# Reshaping a nanobody's contacts with AlkB

We began with a nanobody of 113 residues, set against a stretch of AlkB, the alpha-ketoglutarate-dependent dioxygenase of Enterobacteriaceae. Every structure and binding effect here is a model's plausible guess, and none was measured.

The target: VTEGVTLFSGLLDRPAQEALRDDLRRLVAEAPFYTPEMPRTGKPFSVRMTNLGALGWVSDRQGGYRYQATHPATGSPWPPIPDQLIDIWRKVTDF

The starting nanobody: QVQLQESGGGLVQAGGSLRLSCAASGNSVSLYDIGWYRQAPGKEREFVAAILRNGATMYADSVKGRFTISRDNAKNTVYLQMNSLKPEDTAVYYCASMIEGYWGQGTQVTVSS

Computed backbone of the complex, before any changes:
């Protein structure tokens, strides 16, 4: 293990990996990716983004850089962070 | 780059059927995970169904058993077969590439009682 890096081998077994993949596919269907735009020019960023949780970062000419509670294309609130991801976070930060 | 165009919307009586089309141009539709979404007046746009590039499908609970999504690579088109339509299905229907964020312009579906 390199200093400052910890490897958690086998943290998710195969069924857990498949469940996570399936959850993420469902969440992406609810919050499809979008491309932020530069505030001054409207030029698209080189990356696509989505978000889980209360606030997601967005950028466009109309509103500039900001965090907002709703998906910029659908208008719907972002999906909540699934419990499985919160559980992984707790495991890797408490070990 | 892909462009998506919906068609096939219209007025239909409750219990009827419609088939929507999402025609892709500029690239093969098989390279994309395609989703259908709908937006009723005064509501946010909600997920309806998706077909992933590996062929797997997903459906919102409200449409399972009534709607079927499919893909015809030769016609470069994704279809949404809507059966047993209800007035609650009235909305503008959009198709989108879920990872790339490209959207069509939408097609109106109106289900009368």
């Amino acid at each position: 293990v390199t200093e400052g890096v910890t490897l958690f081998s086998g943290l998710l077994d195969r069924p857990a990996q498949e469940a996570l993949r399936d959850d993420l596919r469902r969440l992406v269907a609810e919050a499809p990716f979008y491309t932020p735009e530069m505030p001054r020019t409207g030029k698209p960023f080189s990356v696509r983004m989505t978000n889980l949780g209360a606030l997601g970062w967005v950028s466009d000419r109309q509103g500039g850089y900001r965090y907002q509670a709703t998906h910029p294309a659908t208008g719907s609130p972002w999906p909540p962070i699934p419990d499985q991801l919160i559980d992984i976070w707790r495991k890797v930060t408490d070990f | 780059q892909v462009q998506l165009q919906e068609s096939g919307g219209g007025l239909v009586q409750a219990g009827g059927s419609l088939r929507l089309s999402c025609a892709a141009s500029g690239n093969s539709v098989s390279l994309y995970d395609i989703g259908w979404y709908r937006q009723a007046p005064g509501k946010e746009r909600e997920f309806v169904a998706a077909i992933l590039r590996n062929g797997a499908t997903m459906y919102a609970d409200s449409v399972k058993g009534r709607f079927t999504i499919s893909r015809d690579n030769a016609k470069n088109t994704v279809y949404l077969q809507m059966n047993s339509l209800k007035p609650e299905d009235t909305a503008v229907y959009y198709c989108a590439s879920m990872i790339e964020g490209y959207w069509g312009q939408g097609t109106q579906v109106t289900v009368s009682s």

Numbering runs sequentially along each chain, without an antibody scheme.

Much of the contact came from the binder's framework. Its Tyr37 and Phe47 rested on the target's Ala29, with Tyr37 also hydrogen-bonding to that backbone and touching Pro32. The binder's Glu44, Arg45 and Trp103 met the target loop from Ala73 to Ser76. In CDR2, Leu52 and Met58 lay against the target's helical Arg25, while in CDR3, Met98 and Ile99 reached the target's Val28, Ala29, Phe33 and Arg48.

## 1. A56Q

Taken alone, A56Q was predicted to bind about as tightly as the starting design. The binder's Ala56, in CDR2, had no steady contact, whereas the longer, polar glutamine hydrogen-bonded to the target's Arg25. That bond apparently added little by itself, and the swap was set aside.

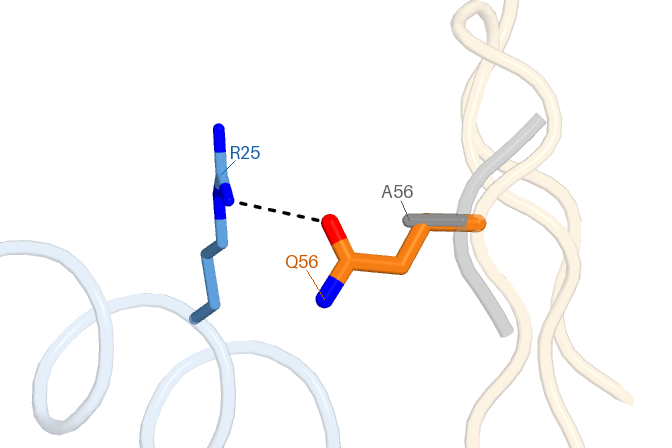
A56Q beside the target's Arg25, with the old side chain in gray, the new one in orange and target residues in blue. Here and below, any dashes link polar atoms that lie close in one sampled model; the text follows the consensus of the predictions, so the two can differ.

## 2. G101L

The complex bearing G101L was predicted to be far looser than with the best design so far. The binder's Gly101, in CDR3, had only grazed the target's Phe33, and with leucine there was no reliable binding arrangement. The loop may need glycine's small size or backbone freedom.

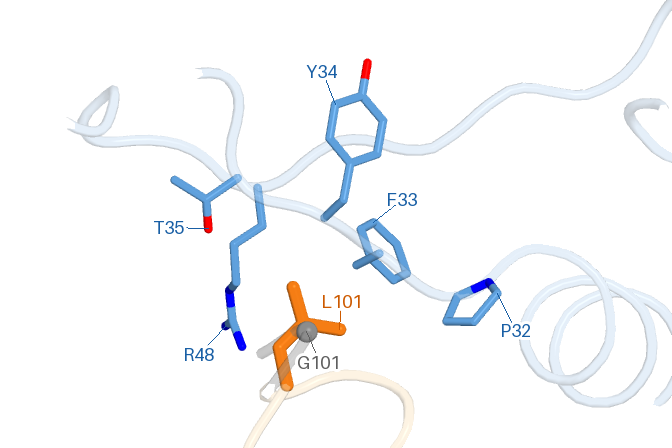
G101L near the target's Pro32, Phe33, Tyr34, Thr35 and Arg48.

## 3. I99R + G101L

With I99R + G101L, predicted binding dropped sharply, and the variant could not be placed with confidence. The binder's Ile99 had leaned on the target's Phe33 and hydrogen-bonded through its backbone to Arg48. Another positive charge there might be unwelcome, but G101L had been damaging enough alone.

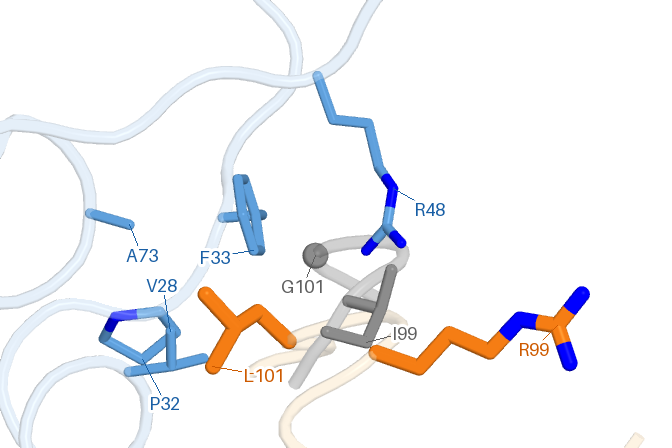
I99R + G101L near the target's Val28, Pro32, Phe33, Arg48 and Ala73.

## 4. L52Y + M58I + I99V + E100Q

Given L52Y + M58I + I99V + E100Q, the variant was expected to fall far short of the best design so far. The swaps altered the side chains lying on the target's Arg25, shortened the one on Phe33, and neutralized the binder's Glu100, which had skimmed Thr35 and Arg48. No trustworthy complex emerged to show which mattered.

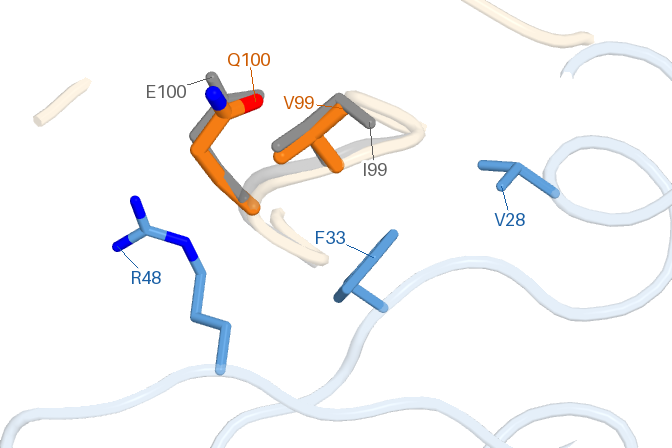
I99V + E100Q laid onto the earlier design's pose, with the target's Val28, Phe33 and Arg48.

## 5. M58E + G101V

Were the binder to take on M58E + G101V, the predicted result would be a large loss of binding. Glutamate might have complemented the target's Arg25, where the binder's Met58 had rested, but the model found no convincing fit. Crowding at binder position 101 was again a suspect.

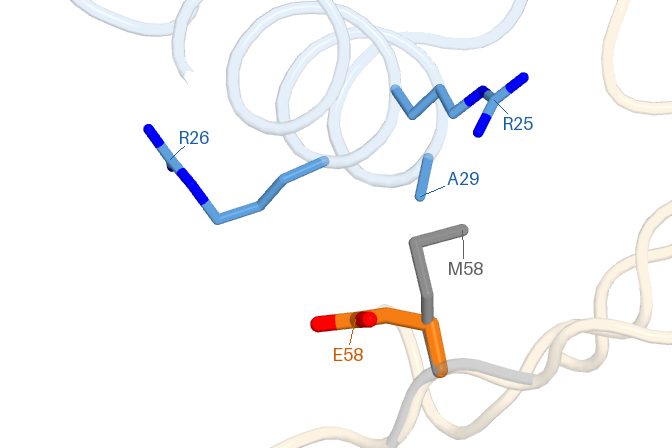
M58E laid onto the earlier design's pose, with the target's Arg25, Arg26 and Ala29.

## 6. N54S

When N54S was made, computed binding stayed put. The binder's Asn54, in CDR2, had just brushed the target's Arg25, and the shorter serine made no lasting contact. There was probably little to lose, and the starting design remained the best so far.

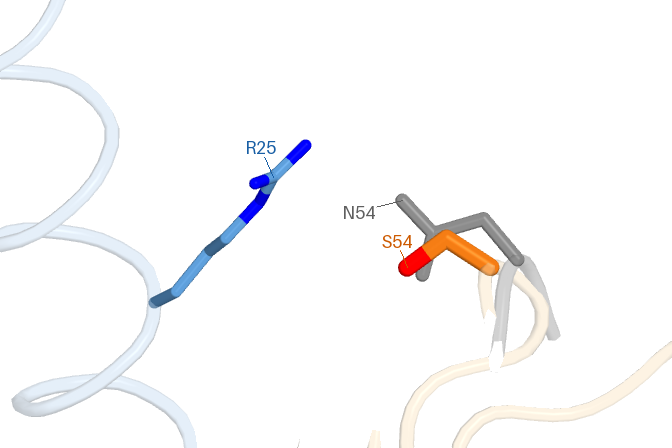
N54S beside the target's Arg25.

## 7. E100T

On its own, E100T was predicted to bind about as tightly as the best design so far. The binder's Glu100 had been at the fringe of the interface, while threonine settled against the target's Arg48 with a backbone hydrogen bond. The glutamate's charge seemed dispensable, but the swap was not kept.

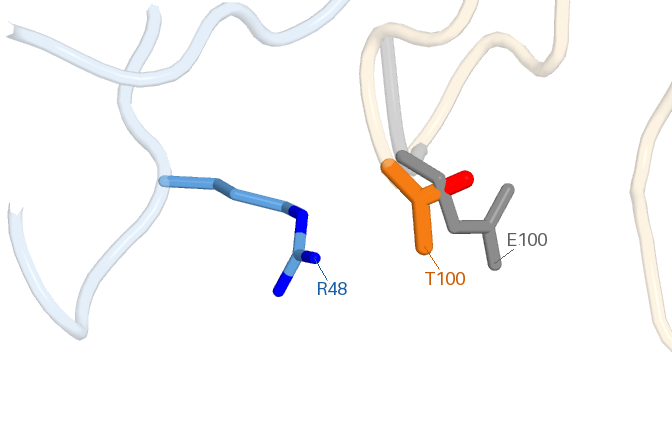
E100T beside the target's Arg48.

## 8. L52T + I99E

The complex bearing L52T + I99E was modelled as tighter than with the best design so far. The binder's Thr52 made only glancing contact with the target's Arg25, and Glu99 kept the backbone bond to Arg48 but gave up Phe33. Added negative charge might suit this arginine-rich surface, though the thinner contacts did not explain the gain. Both swaps were carried forward.

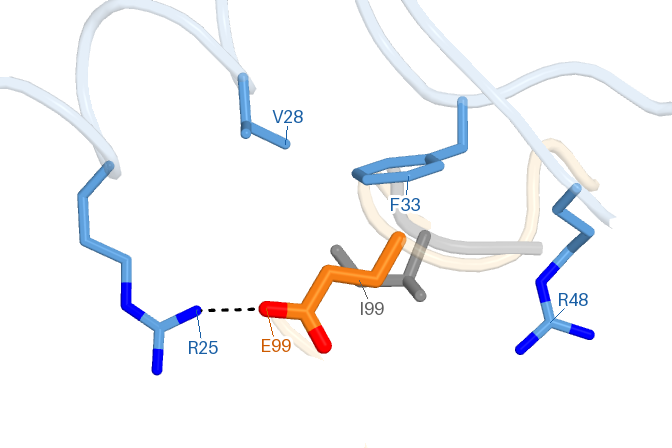
I99E with the target's Arg25, Val28, Phe33 and Arg48.

## 9. T52V + N54D + A56Q + M58L

With T52V + N54D + A56Q + M58L, predicted binding went up, and all four swaps were kept. The binder's Val52 restored close contact with the target's Arg25, Asp54 formed a salt bridge to it, and Gln56 hydrogen-bonded to it. Leu58 stayed on Arg25, although it lost methionine's contacts with Arg26 and Ala29.

An arginine offers a greasy stem and a charged tip, and this combination plausibly served both. No single swap could take the credit.

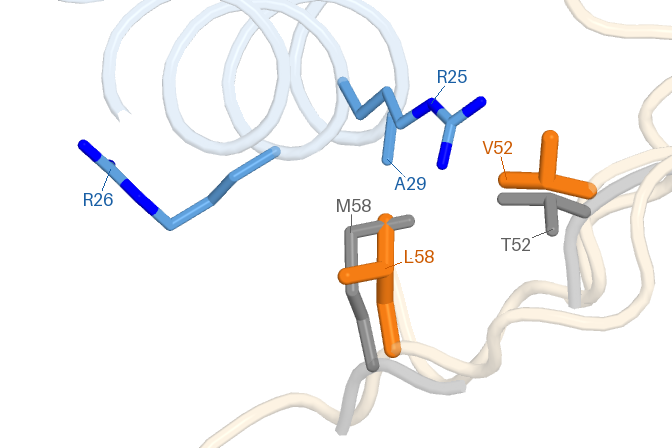
M58L + T52V with the target's Arg25, Arg26 and Ala29.

## 10. V52T + D54L + L58I + E100W

Given V52T + D54L + L58I + E100W, the variant was expected to bind far more weakly than the best design so far. It removed the charged partner of the target's Arg25, reshaped the neighboring side chains and put a bulky tryptophan near Arg48. Any of these could have contributed, and the binder's position was left uncertain.

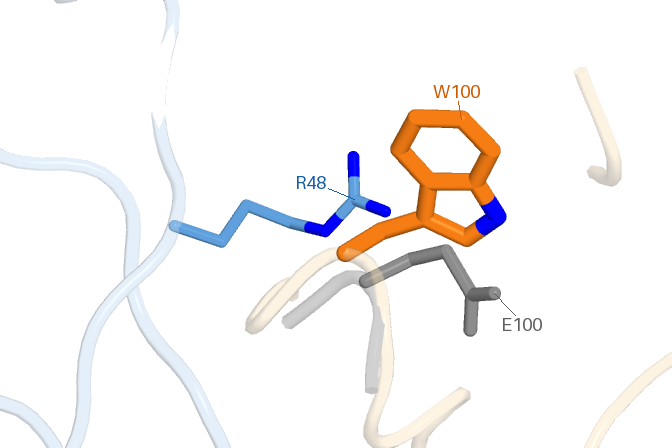
E100W laid onto the earlier design's pose, with the target's Arg48.

## 11. V52L + D54F + E99I + E100N

Adopting V52L + D54F + E99I + E100N would bring a large predicted loss of binding. The binder's Leu52 still met the target's Arg25, but Phe54 hardly reached it, and both the salt bridge and Leu58's contact disappeared. Ile99 regained Phe33, while Asn100 only brushed Arg48. The loosened hold on Arg25 may have outweighed the recovered contact.

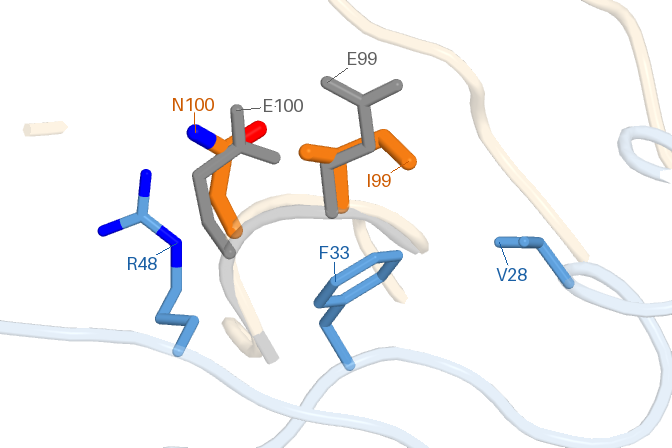
E99I + E100N with the target's Val28, Phe33 and Arg48.

## 12. V52L + D54F + Q56G + E99G

When V52L + D54F + Q56G + E99G was made, computed binding fell steeply. The binder lost the side chains that had formed polar bonds with the target's Arg25, and glycine at position 99 may have slackened CDR3. With no dependable complex to inspect, these remained guesses.

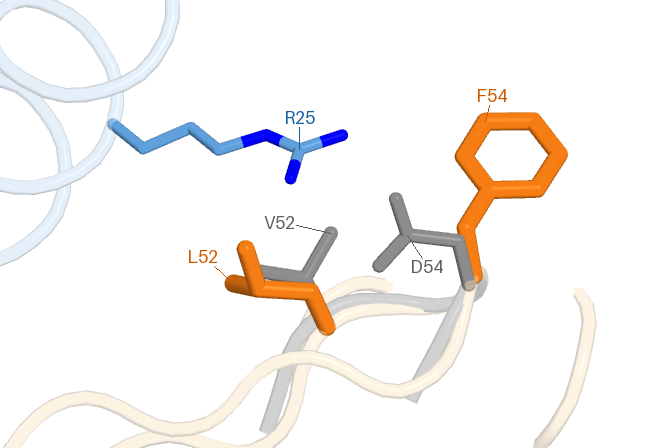
V52L + D54F laid onto the earlier design's pose, with the target's Arg25.

## 13. E99L

Taken alone, E99L was predicted to bind more tightly than the best design so far. Like glutamate, the binder's Leu99 made the backbone bond to the target's Arg48, but it also nestled against Phe33, and neighboring Glu100 closed in on Arg48. In this design, a hydrophobic side chain seemed to suit the aromatic ring better than a charged one. The swap was carried forward.

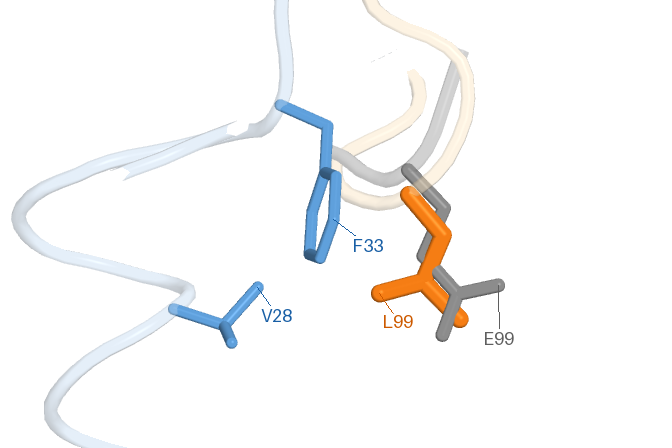
E99L with the target's Val28 and Phe33.

## 14. L99Y + G101A

The complex bearing L99Y + G101A was predicted to be far looser than with the best design so far. Yet the binder's Tyr99 kept leucine's contacts and added the target's Val28, and Ala101 reached Pro32. Elsewhere the binder's Phe47 met Glu30, Met98 met Val28, and Glu100 formed a salt bridge with Arg48. These contacts did not explain the loss; strain from the larger ring or from replacing glycine was possible.

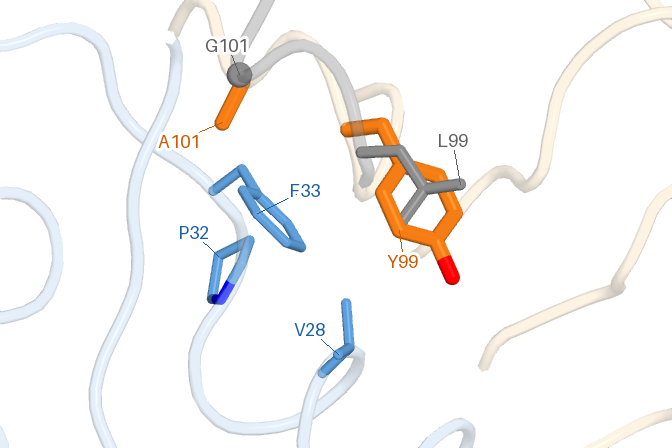
L99Y + G101A with the target's Val28, Pro32 and Phe33.

## 15. D54W + G101D

With D54W + G101D, predicted binding went far down, and no credible arrangement was found. Tryptophan could not replace the salt bridge to the target's Arg25, and aspartate brought bulk and charge to the binder's glycine site near Phe33. Either might have been enough.

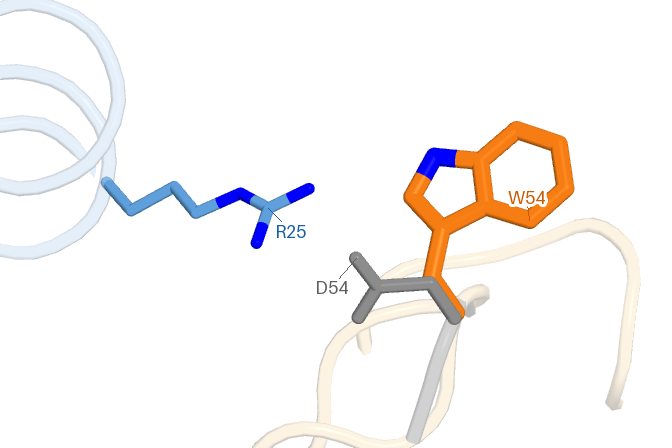
D54W laid onto the earlier design's pose, with the target's Arg25.

## 16. D54N + L99F

Given D54N + L99F, the variant was expected to fall short of the best design so far. The binder's Asn54, shaped like aspartate but uncharged, lost the salt bridge and only grazed the target's Arg25. Phe99 kept leucine's contacts and, along with Met98, reached Val28. The missing charge was a plausible cause, though the new ring could not be ruled out.

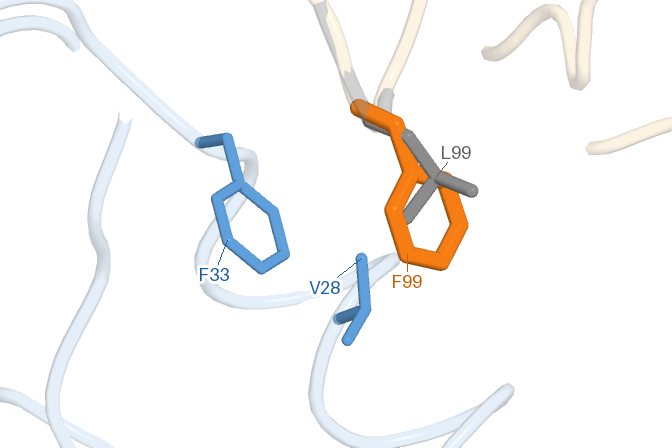
L99F with the target's Val28 and Phe33.

## 17. D54H + M98W + L99V + E100D

Were the binder to take on D54H + M98W + L99V + E100D, the predicted loss of binding would be large. The swaps removed the acid facing the target's Arg25, enlarged the side chain on Ala29, and shortened those on Phe33 and Arg48. The model could not settle on a complex, so the blame could not be assigned.

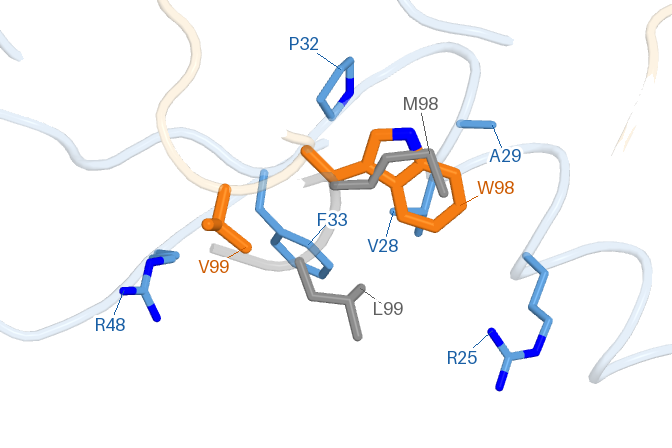
M98W + L99V with the target's Arg25, Val28, Ala29, Pro32, Phe33 and Arg48.

## 18. M98N

When M98N was made, computed binding dropped sharply. The binder's Met98 had rested on the target's Ala29 and shared a backbone hydrogen bond with Phe33, whereas the asparagine variant had no reliable placement. A short, polar side chain probably could not cover this hydrophobic patch.

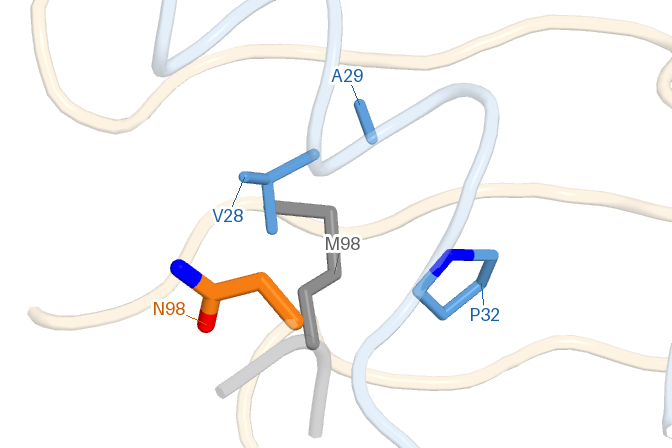
M98N with the target's Val28, Ala29 and Pro32.

## What this target wants

The best design overall came from step 13 and differed from the start by L52V + N54D + A56Q + M58L + I99L. It was predicted to bind far better than the starting design, with moderate confidence in the modelled interface.

The final sequence: QVQLQESGGGLVQAGGSLRLSCAASGNSVSLYDIGWYRQAPGKEREFVAAIVRDGQTLYADSVKGRFTISRDNAKNTVYLQMNSLKPEDTAVYYCASMLEGYWGQGTQVTVSS

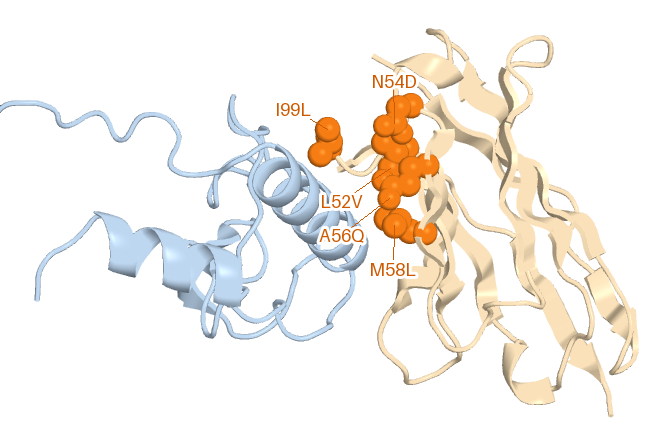
The whole final complex, with the target in pale blue, the binder in pale orange and the side chains that differ from the start as orange spheres.

The predictions favored surrounding the target's Arg25 with aliphatic side chains at binder positions 52 and 58, aspartate at 54 and glutamine at 56, a set that helped as a group. In CDR3, they favored methionine at 98 over the target's Ala29, leucine at 99 against Phe33, and glycine at 101. Position 100, beside Arg48, accepted glutamate or threonine in the starting design. The binder's Tyr37, Glu44, Arg45, Phe47 and Trp103 carried the rest of the interface, but were never varied.

The clearest things to avoid were leucine at 101 and asparagine at 98, each predicted to be very costly alone. Every variant that replaced Gly101, removed Asp54 or put an aromatic ring at 99 also fared worse, though mostly alongside other swaps. Extra contacts were no guarantee of tighter predicted binding.